Scientist: The target is a bacterial Knr4/Smi1-like domain-containing protein.

Target sequence: MNKLSVLVEKIKSDWSVSRKAVHFGQECPFLLRSEFSDGIAGDVAIDGVPDSACELTHFWKISERADLFKDDEYGQWGVEVLSPQEAIEETARQRQIRNRDFLDGDVVFARFYGDSDLLLMDSVGAVYVALPLDCRSDWPRVADSFEDFLENLTNSQGAKYWEPPKGSR

Starting minibinder: GEIIYDSSQVTIEKLSENTYRVYIGAGDEESARKKSKEVIKWRALLKLIAYGIDAKYEEVEYKGIVYSEKYEAYFNYVLATPKNR

Predicted structure:
Amino acid sequence: MNKLSVLVEKIKSDWSVSRKAVHFGQECPFLLRSEFSDGIAGDVAIDGVPDSACELTHFWKISERADLFKDDEYGQWGVEVLSPQEAIEETARQRQIRNRDFLDGDVVFARFYGDSDLLLMDSVGAVYVALPLDCRSDWPRVADSFEDFLENLTNSQGAKYWEPPKGSR
Amino acid sequence: GEIIYDSSQVTIEKLSENTYRVYIGAGDEESARKKSKEVIKWRALLKLIAYGIDAKYEEVEYKGIVYSEKYEAYFNYVLATPKNR
């Protein structure tokens, strides 16, 4: 079992039933849960995504969509990992709206519940948060890969771990 | 009051020794009105903690929605009154 599959099974084991999370040392007042769909069958091609998104293609064979650390009560916290078709459509939509902020090879692969933040993978597989009101130069780089993103998000129990401002450490 | 952090997503304004106002960006008015007060309070608390302000969730009160000309967007905002400041 590769590391990505191990991470997914860990999240399923720990977070498939709604539970309390701790964010930055404080107990979250609403419960969070993660849910994974069936994966796309291994013999089904996933077309229309850049080669740089090969790690996403691997994930989609494990789970076609996912809700990660989603609050069940309000539906306004958590990460929605998009299916391949949804990712292609969201990427196209964002390029239409915000072409100046997107580079060749960018893929939008997830949305945040409760706000307009998006998760984006660049041409080398790094993960950024695309902020709705800021230019690309302000978008935080939150992980070196999808696997690192998933691990960081899990270690933070679904917190937006990239949001501590500069100098907060 | 003194602005101690200012961005399109979050603004923290110190009003007095033990009182802060926190604005959470929401985009358009409809989006701002749909936000859960609990989630907004949580977002605000986490930003205060990140800035070293020792606040608790029960010390955060939802206040309402305002429009920011600077960011051309609506913000939900809260009042935080942490004890022992």
């Amino acid at each position: 079992m590769n590391k990505l599959s191990v991470l997914v099974e860990k999240i399923k084991s720990d977070w498939s039933v709604s539970r309390k999370a701790v964010h930055f040392g404080q107990e979250c007042p609403f419960l969070l849960r993660s849910e994974f769909s069936d994966g796309i069958a291994g013999d089904v091609a996933i077309d229309g995504v850049p080669d740089s998104a090969c790690e996403l293609t691997h994930f989609w064979k494990i789970s076609e969509r996912a809700d990660l650390f989603k609050d069940d009560e309000y539906g306004q916290w958590g990460v929605e990992v998009l299916s391949p078709q949804e990712a292609i459509e969201e990427t196209a939509r964002q390029r239409q709206i915000r072409n100046r902020d997107f580079l060749d090879g960018d893929v939008v692969f997830a949305r945040f519940y409760g706000d307009s933040d998006l998760l984006l993978m660049d041409s080398v597989g790094a993960v950024y948060v695309a902020l709705p009101l800021d230019c690309r130069s302000d978008w935080p780089r939150v992980a070196d890969s999808f696997e690192d993103f998933l691990e960081n998000l899990t270690n933070s129990q679904g917190a937006k771990y990239w949001e501590p401002p500069k100098g907060s450490r | 009051g003194e602005i101690i952090y200012d961005s399109s997503q979050v603004t923290i304004e110190k009003l007095s020794e033990n009182t802060y106002r926190v604005y959470i960006g929401a985009g358009d008015e409809e989006s701002a009105r749909k936000k859960s007060k609990e989630v907004i309070k949580w977002r605000a608390l986490l930003k205060l903690i990140a800035y070293g302000i020792d606040a608790k969730y029960e010390e955060v009160e939802y206040k309402g929605i305002v429009y920011s000309e600077k960011y051309e967007a609506y913000f939900n905002y809260v009042l935080a009154t942490p004890k022992n400041r």

All structures and binding outcomes here are computed predictions, not measurements.

What does Glu38→Leu, in the binder's second helix, do?

Colleague: It underperforms the starting design in silico. Glu38 rests against the target's Tyr74, and leucine keeps that contact while also reaching the target's Pro29 and Phe30. The extra nonpolar contact doesn't pay, which suggests that the acidic group is worth more at this position. The starting sequence remains the working design.

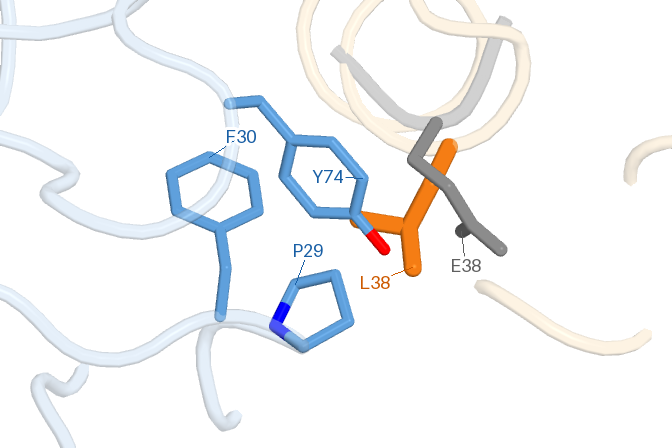
Glu38→Leu, with the old side chain in gray, the new one in orange and the target's Pro29, Phe30 and Tyr74 in blue. Only one of the repeated predictions is pictured each time, with dashes for its possible hydrogen bonds; the text goes by what most predictions agree on, which may be fewer bonds.

Scientist: What about Lys47→Pro, farther along that helix?

Colleague: That is a large predicted loss. Lys47 hydrogen-bonds to the backbone of the target's Glu163, whereas the mutant can't be placed reliably on the target. Proline lacks a backbone amide hydrogen and tends to kink helices, so it probably disturbs the helix itself. The change is dropped.

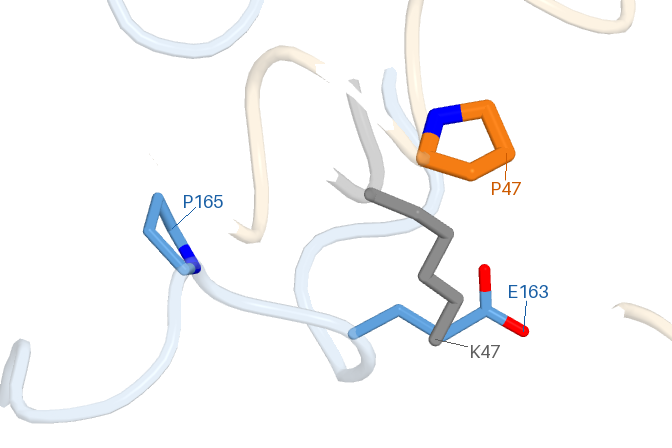
Lys47→Pro beside the target's Glu163 and Pro165.

Scientist: And Lys47→Tyr, at the same position?

Colleague: Predicted affinity rises, and this mutant becomes the working design. Like lysine, tyrosine hydrogen-bonds to the target's Glu163, but it also lies against that residue and the neighboring Pro164 and Pro165. The binder's Val39 picks up the target's Trp77 as well. Aromatic rings pair well with prolines, so tyrosine plausibly adds packing while preserving a polar link.

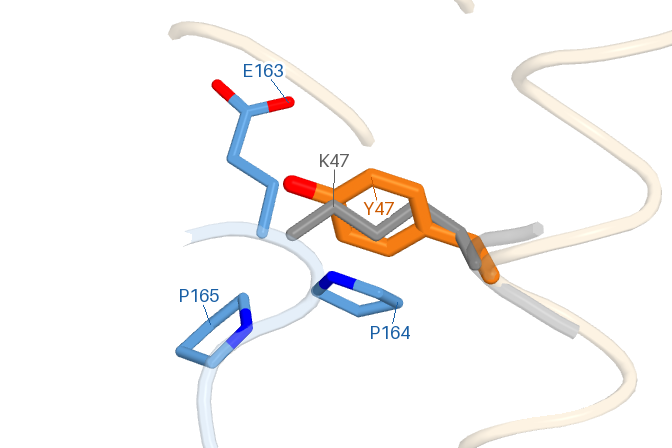
Lys47→Tyr with the target's Glu163, Pro164 and Pro165.

Scientist: How does Trp42→Tyr + Ala50→Ile fare, both in the second helix?

Colleague: It outperforms the working design in silico, so both changes are carried forward with Tyr47. Tyr42 keeps tryptophan's hydrogen bond to the target's His23 and its contacts with His23, Cys28, Pro29, Phe30 and Trp77, giving up Gln26 and Glu27. Ile50 loses alanine's backbone hydrogen bond to the target's Ser168, but still meets Pro164 and extends to Phe24 and Glu163.

Elsewhere, the binder's Leu46 replaces Val39 against the target's Trp77, and Tyr47 leaves the target's Pro164. Isoleucine may fill space that alanine leaves empty, but the changes come together, so neither can take the credit alone.

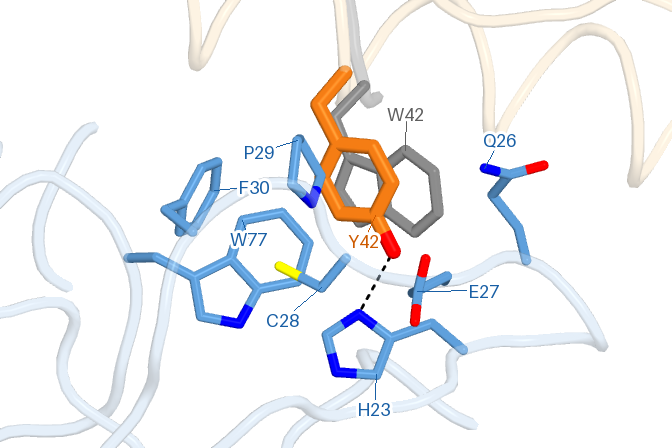
Trp42→Tyr among target residues including His23, Pro29, Phe30 and Trp77.

Scientist: What happens with Asp54→Glu, in the loop after that helix?

Colleague: Predicted affinity is about the same. Neither side chain has a lasting contact with the target, and the charge is conserved. The working design keeps Asp54.

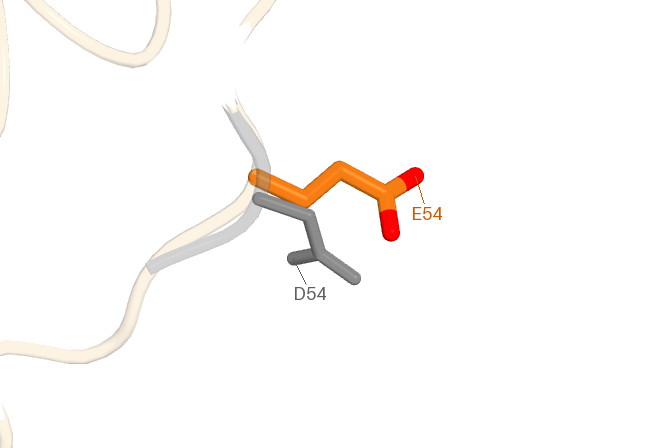
Asp54→Glu, with no target residue near enough to draw.

Scientist: And Tyr42→Trp + Tyr57→Lys, pairing a helix position with a loop position?

Colleague: That mutant is far inferior by the score and is set aside. Trp42 regains the target's Gln26 and Glu27 but loses Trp77 and His23, hydrogen bond included. Lys57 only grazes the target's Pro29, where tyrosine sits snugly. The binder's Leu46 also loses the target's His23 and Gln26, while its Ala73 gains the target's Leu133.

Tryptophan does reach His23 and Trp77 in the starting design, so removing the Tyr57 ring may let the binder shift, though this pair can't separate the causes.

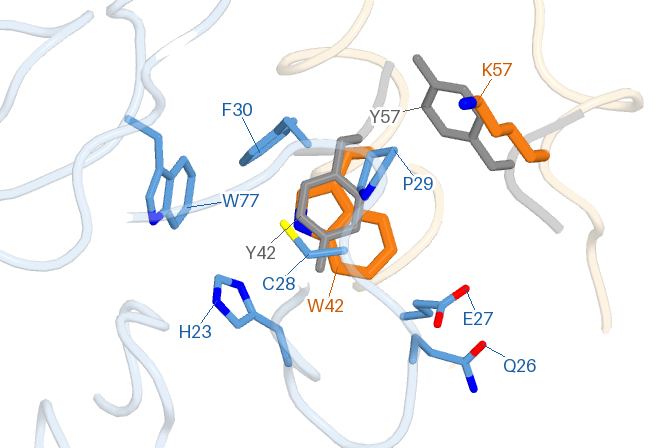
Tyr42→Trp + Tyr57→Lys with the target's His23, Gln26 through Phe30, and Trp77.

Scientist: What does Tyr67→Phe do, in the binder's fourth strand?

Colleague: It is level with the working design in silico. Neither ring engages the target steadily, so the hydroxyl appears to matter little to the interface. Tyr67 stays.

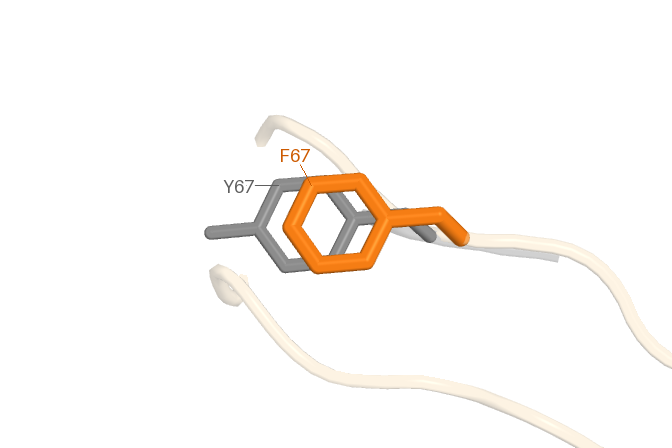
Tyr67→Phe, with no target residue within drawing distance.

Scientist: How about Tyr42→Ile + Leu45→His, a turn apart on the second helix?

Colleague: Predicted affinity falls sharply. In the working design, Tyr42 sits among the target's His23, Cys28, Pro29, Phe30 and Trp77, and Leu45 touches the target's Gln26. The mutant has no dependable bound arrangement to compare. Isoleucine lacks tyrosine's ring and hydroxyl, and histidine is more polar than leucine, so either change could be responsible. Neither is kept.

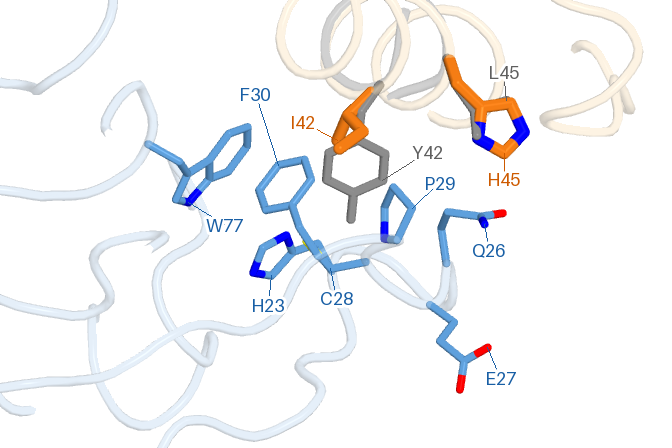
Tyr42→Ile + Leu45→His laid onto the earlier design's pose, with the target's His23, Gln26 through Phe30, and Trp77.

Scientist: What comes of Val39→Ile, early in that helix?

Colleague: There is no appreciable predicted gain or loss. Both side chains nestle against the target's Phe30, Tyr74 and Gln76. The site seems to accept a slightly larger branched residue without rewarding it, and Val39 remains.

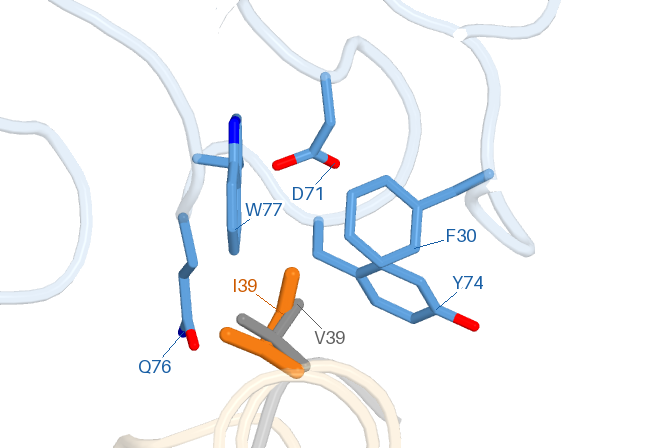
Val39→Ile near the target's Phe30, Asp71, Tyr74, Gln76 and Trp77.

Scientist: And Arg43→Tyr + Tyr57→Asp, in the second helix and the loop beyond it?

Colleague: The pair underperforms in silico and isn't adopted. Arg43 lies along the target's Trp77 and Lys160 and forms a salt bridge with its Glu163. Tyrosine touches the same residues and removes the like charge near Lys160, but trades the salt bridge for a hydrogen bond. Asp57 gives up the target's Pro29 and finds no steady partner.

Meanwhile, the binder's Tyr42 loses its packing against the target's His23, and Lys35 settles against the target's Gly114. The missing salt bridge, the missing Tyr57 ring or both could explain the result.

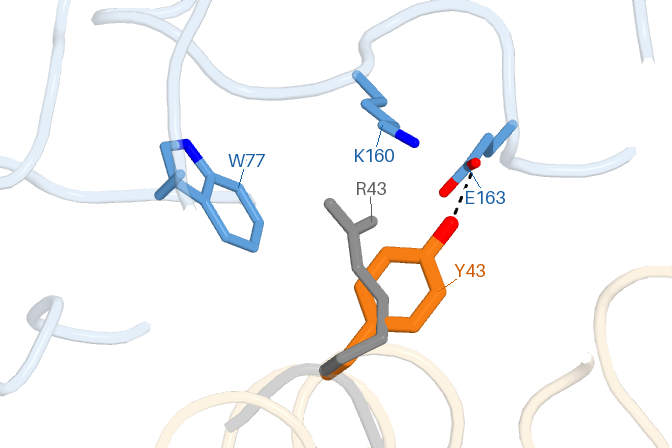
Arg43→Tyr with the target's Trp77, Lys160 and Glu163.

Scientist: What about the helix neighbors Glu38→Tyr + Val39→Ile?

Colleague: Together they bring a large predicted loss, so the working design stands. Position 38 still meets the target's Tyr74, position 39 keeps its partners, and the binder's Lys35 adds packing against the target's Gly114. These contacts don't explain the drop. Since Val39→Ile alone is neutral, Tyr38 is the likely cause, at least beside Ile39, perhaps through its bulk or the lost charge.

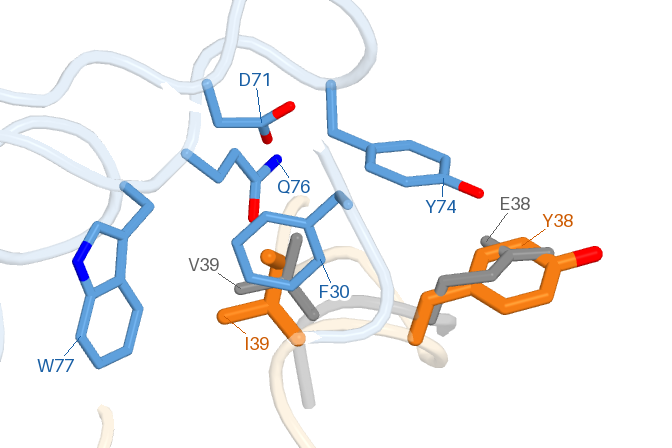
Glu38→Tyr + Val39→Ile beside the target's Phe30, Asp71, Tyr74, Gln76 and Trp77.

Scientist: How does Arg43→Trp do by itself?

Colleague: By the score it is far inferior, and Arg43 stays. Tryptophan still leans on the target's Trp77 and Lys160, and the binder's Lys35 again closes on the target's Gly114, but the link to the target's Glu163 is gone. Both aromatic replacements remove the salt bridge, which suggests that it outweighs any repulsion between arginine and Lys160.

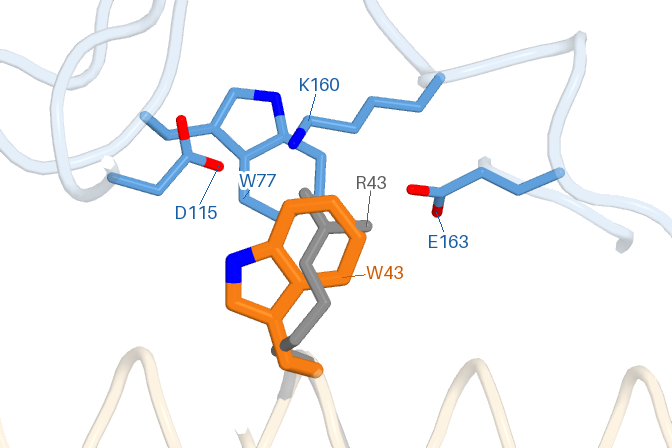
Arg43→Trp among the target's Trp77, Asp115, Lys160 and Glu163.

Scientist: And Tyr51→Arg, toward the end of the second helix?

Colleague: Predicted affinity hardly moves. Tyrosine rests on the target's Pro165, which arginine only brushes, while the binder's Arg43 gains a hydrogen bond to the backbone of the target's Gln76. Those effects may cancel, or the ring may simply contribute little. Tyr51 is retained.

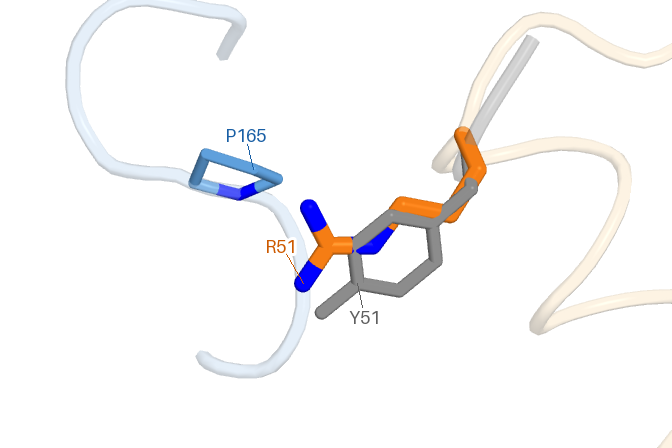
Tyr51→Arg next to the target's Pro165.

Scientist: What does Glu38→Asp do, back near the start of the helix?

Colleague: It roughly ties with the working design in silico, so Glu38 stays. Aspartate keeps the contact with the target's Tyr74 and adds a hydrogen bond to it. Set against the leucine and tyrosine mutants, this suggests that the position favors an acidic side chain of either length, although no salt bridge appears to explain why.

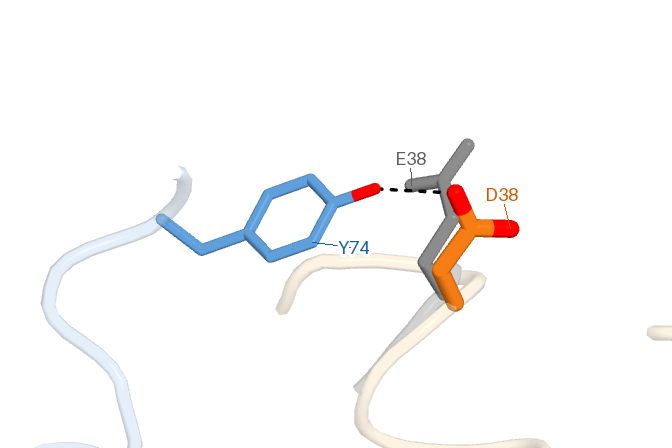
Glu38→Asp beside the target's Tyr74.

Scientist: What about Val39→Ala, one residue along?

Colleague: Predicted affinity falls steeply, and valine is kept. Alanine still touches the target's Gln76 but can't reach Phe30 or Tyr74. The binder's Lys34 loses its backbone hydrogen bond to Gln76, and its Ser36 and Leu46 leave the target's Tyr74 and Trp77, respectively.

New contacts from the binder's Ser36, Glu38 and Ala73 to the target's Gln76, Phe30 and Leu133, in that order, don't compensate. With valine and isoleucine both tolerated, the site probably needs enough nonpolar bulk to span the aromatic rings.

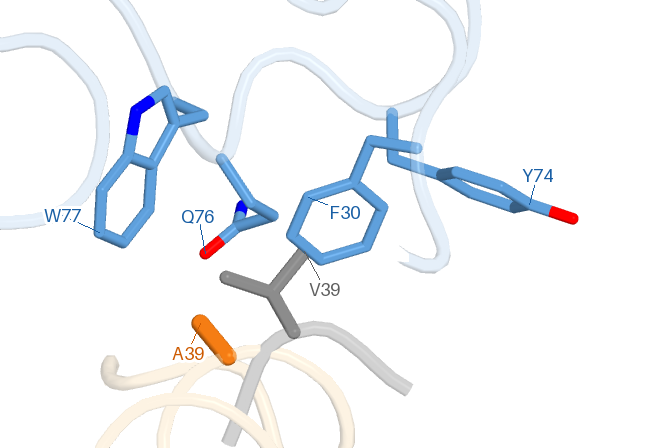
Val39→Ala with the target's Phe30, Tyr74, Gln76 and Trp77.

Scientist: And Ile49→Asn, later in the same helix?

Colleague: It underperforms by a wide margin in silico, so Ile49 stays. Isoleucine lies against the target's Gln26. Asparagine hydrogen-bonds to it instead, and the binder's Leu46 loses the target's His23. A hydrogen bond that competes with water may be a poor exchange for nonpolar packing, and asparagine is also less suited to a helix.

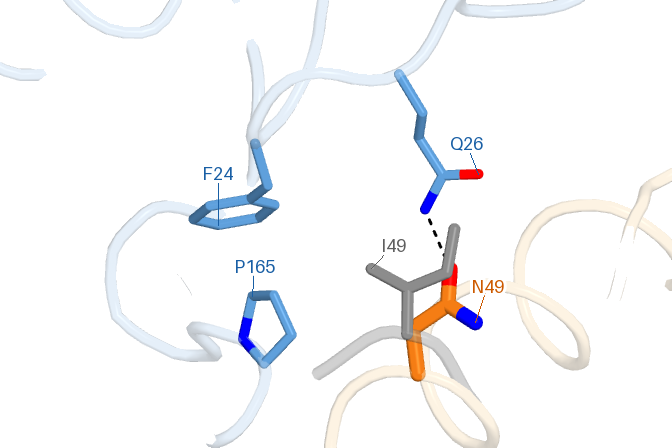
Ile49→Asn near the target's Phe24, Gln26 and Pro165.

Scientist: Which design is best overall?

Colleague: The one carrying Trp42→Tyr + Lys47→Tyr + Ala50→Ile. It is far superior to the start by the score, and its interface is predicted with confidence.

Final sequence: GEIIYDSSQVTIEKLSENTYRVYIGAGDEESARKKSKEVIKYRALLYLIIYGIDAKYEEVEYKGIVYSEKYEAYFNYVLATPKNR

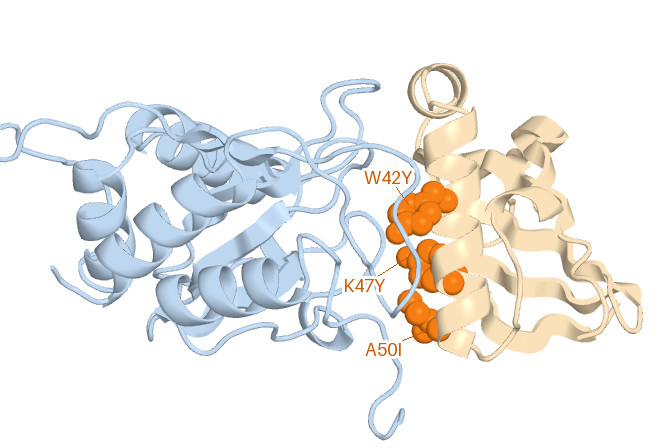
The whole final complex, with the target pale blue, the binder pale orange and the side chains from Trp42→Tyr + Lys47→Tyr + Ala50→Ile as orange spheres.

Scientist: So what does this target want from a binder?

Colleague: The predictions favor a helix laid across the target's loops. At binder position 39, they favor valine or isoleucine against the target's Phe30 and Tyr74. Position 42 appears to suit an aromatic that hydrogen-bonds to the target's His23, and position 43 an arginine paired with the target's Glu163. Tyrosine is favored at 47, also beside Glu163, and isoleucine at 49 against the target's Gln26. Ile50, reaching the target's Phe24 and Pro164, is supported only together with Tyr42.

An acidic residue is preferred at binder position 38, and Tyr57 on the target's Pro29 looks worth keeping, though that evidence comes from paired changes. Binder positions 51, 54 and 67 tolerate the changes tried.

The predictions disfavor proline within the helix, shrinking position 39, leucine or tyrosine at 38, an aromatic in place of the salt-bridging Arg43, and asparagine at 49. An added contact or hydrogen bond is not enough for a predicted gain, since it has to be weighed against the charge or packing it replaces.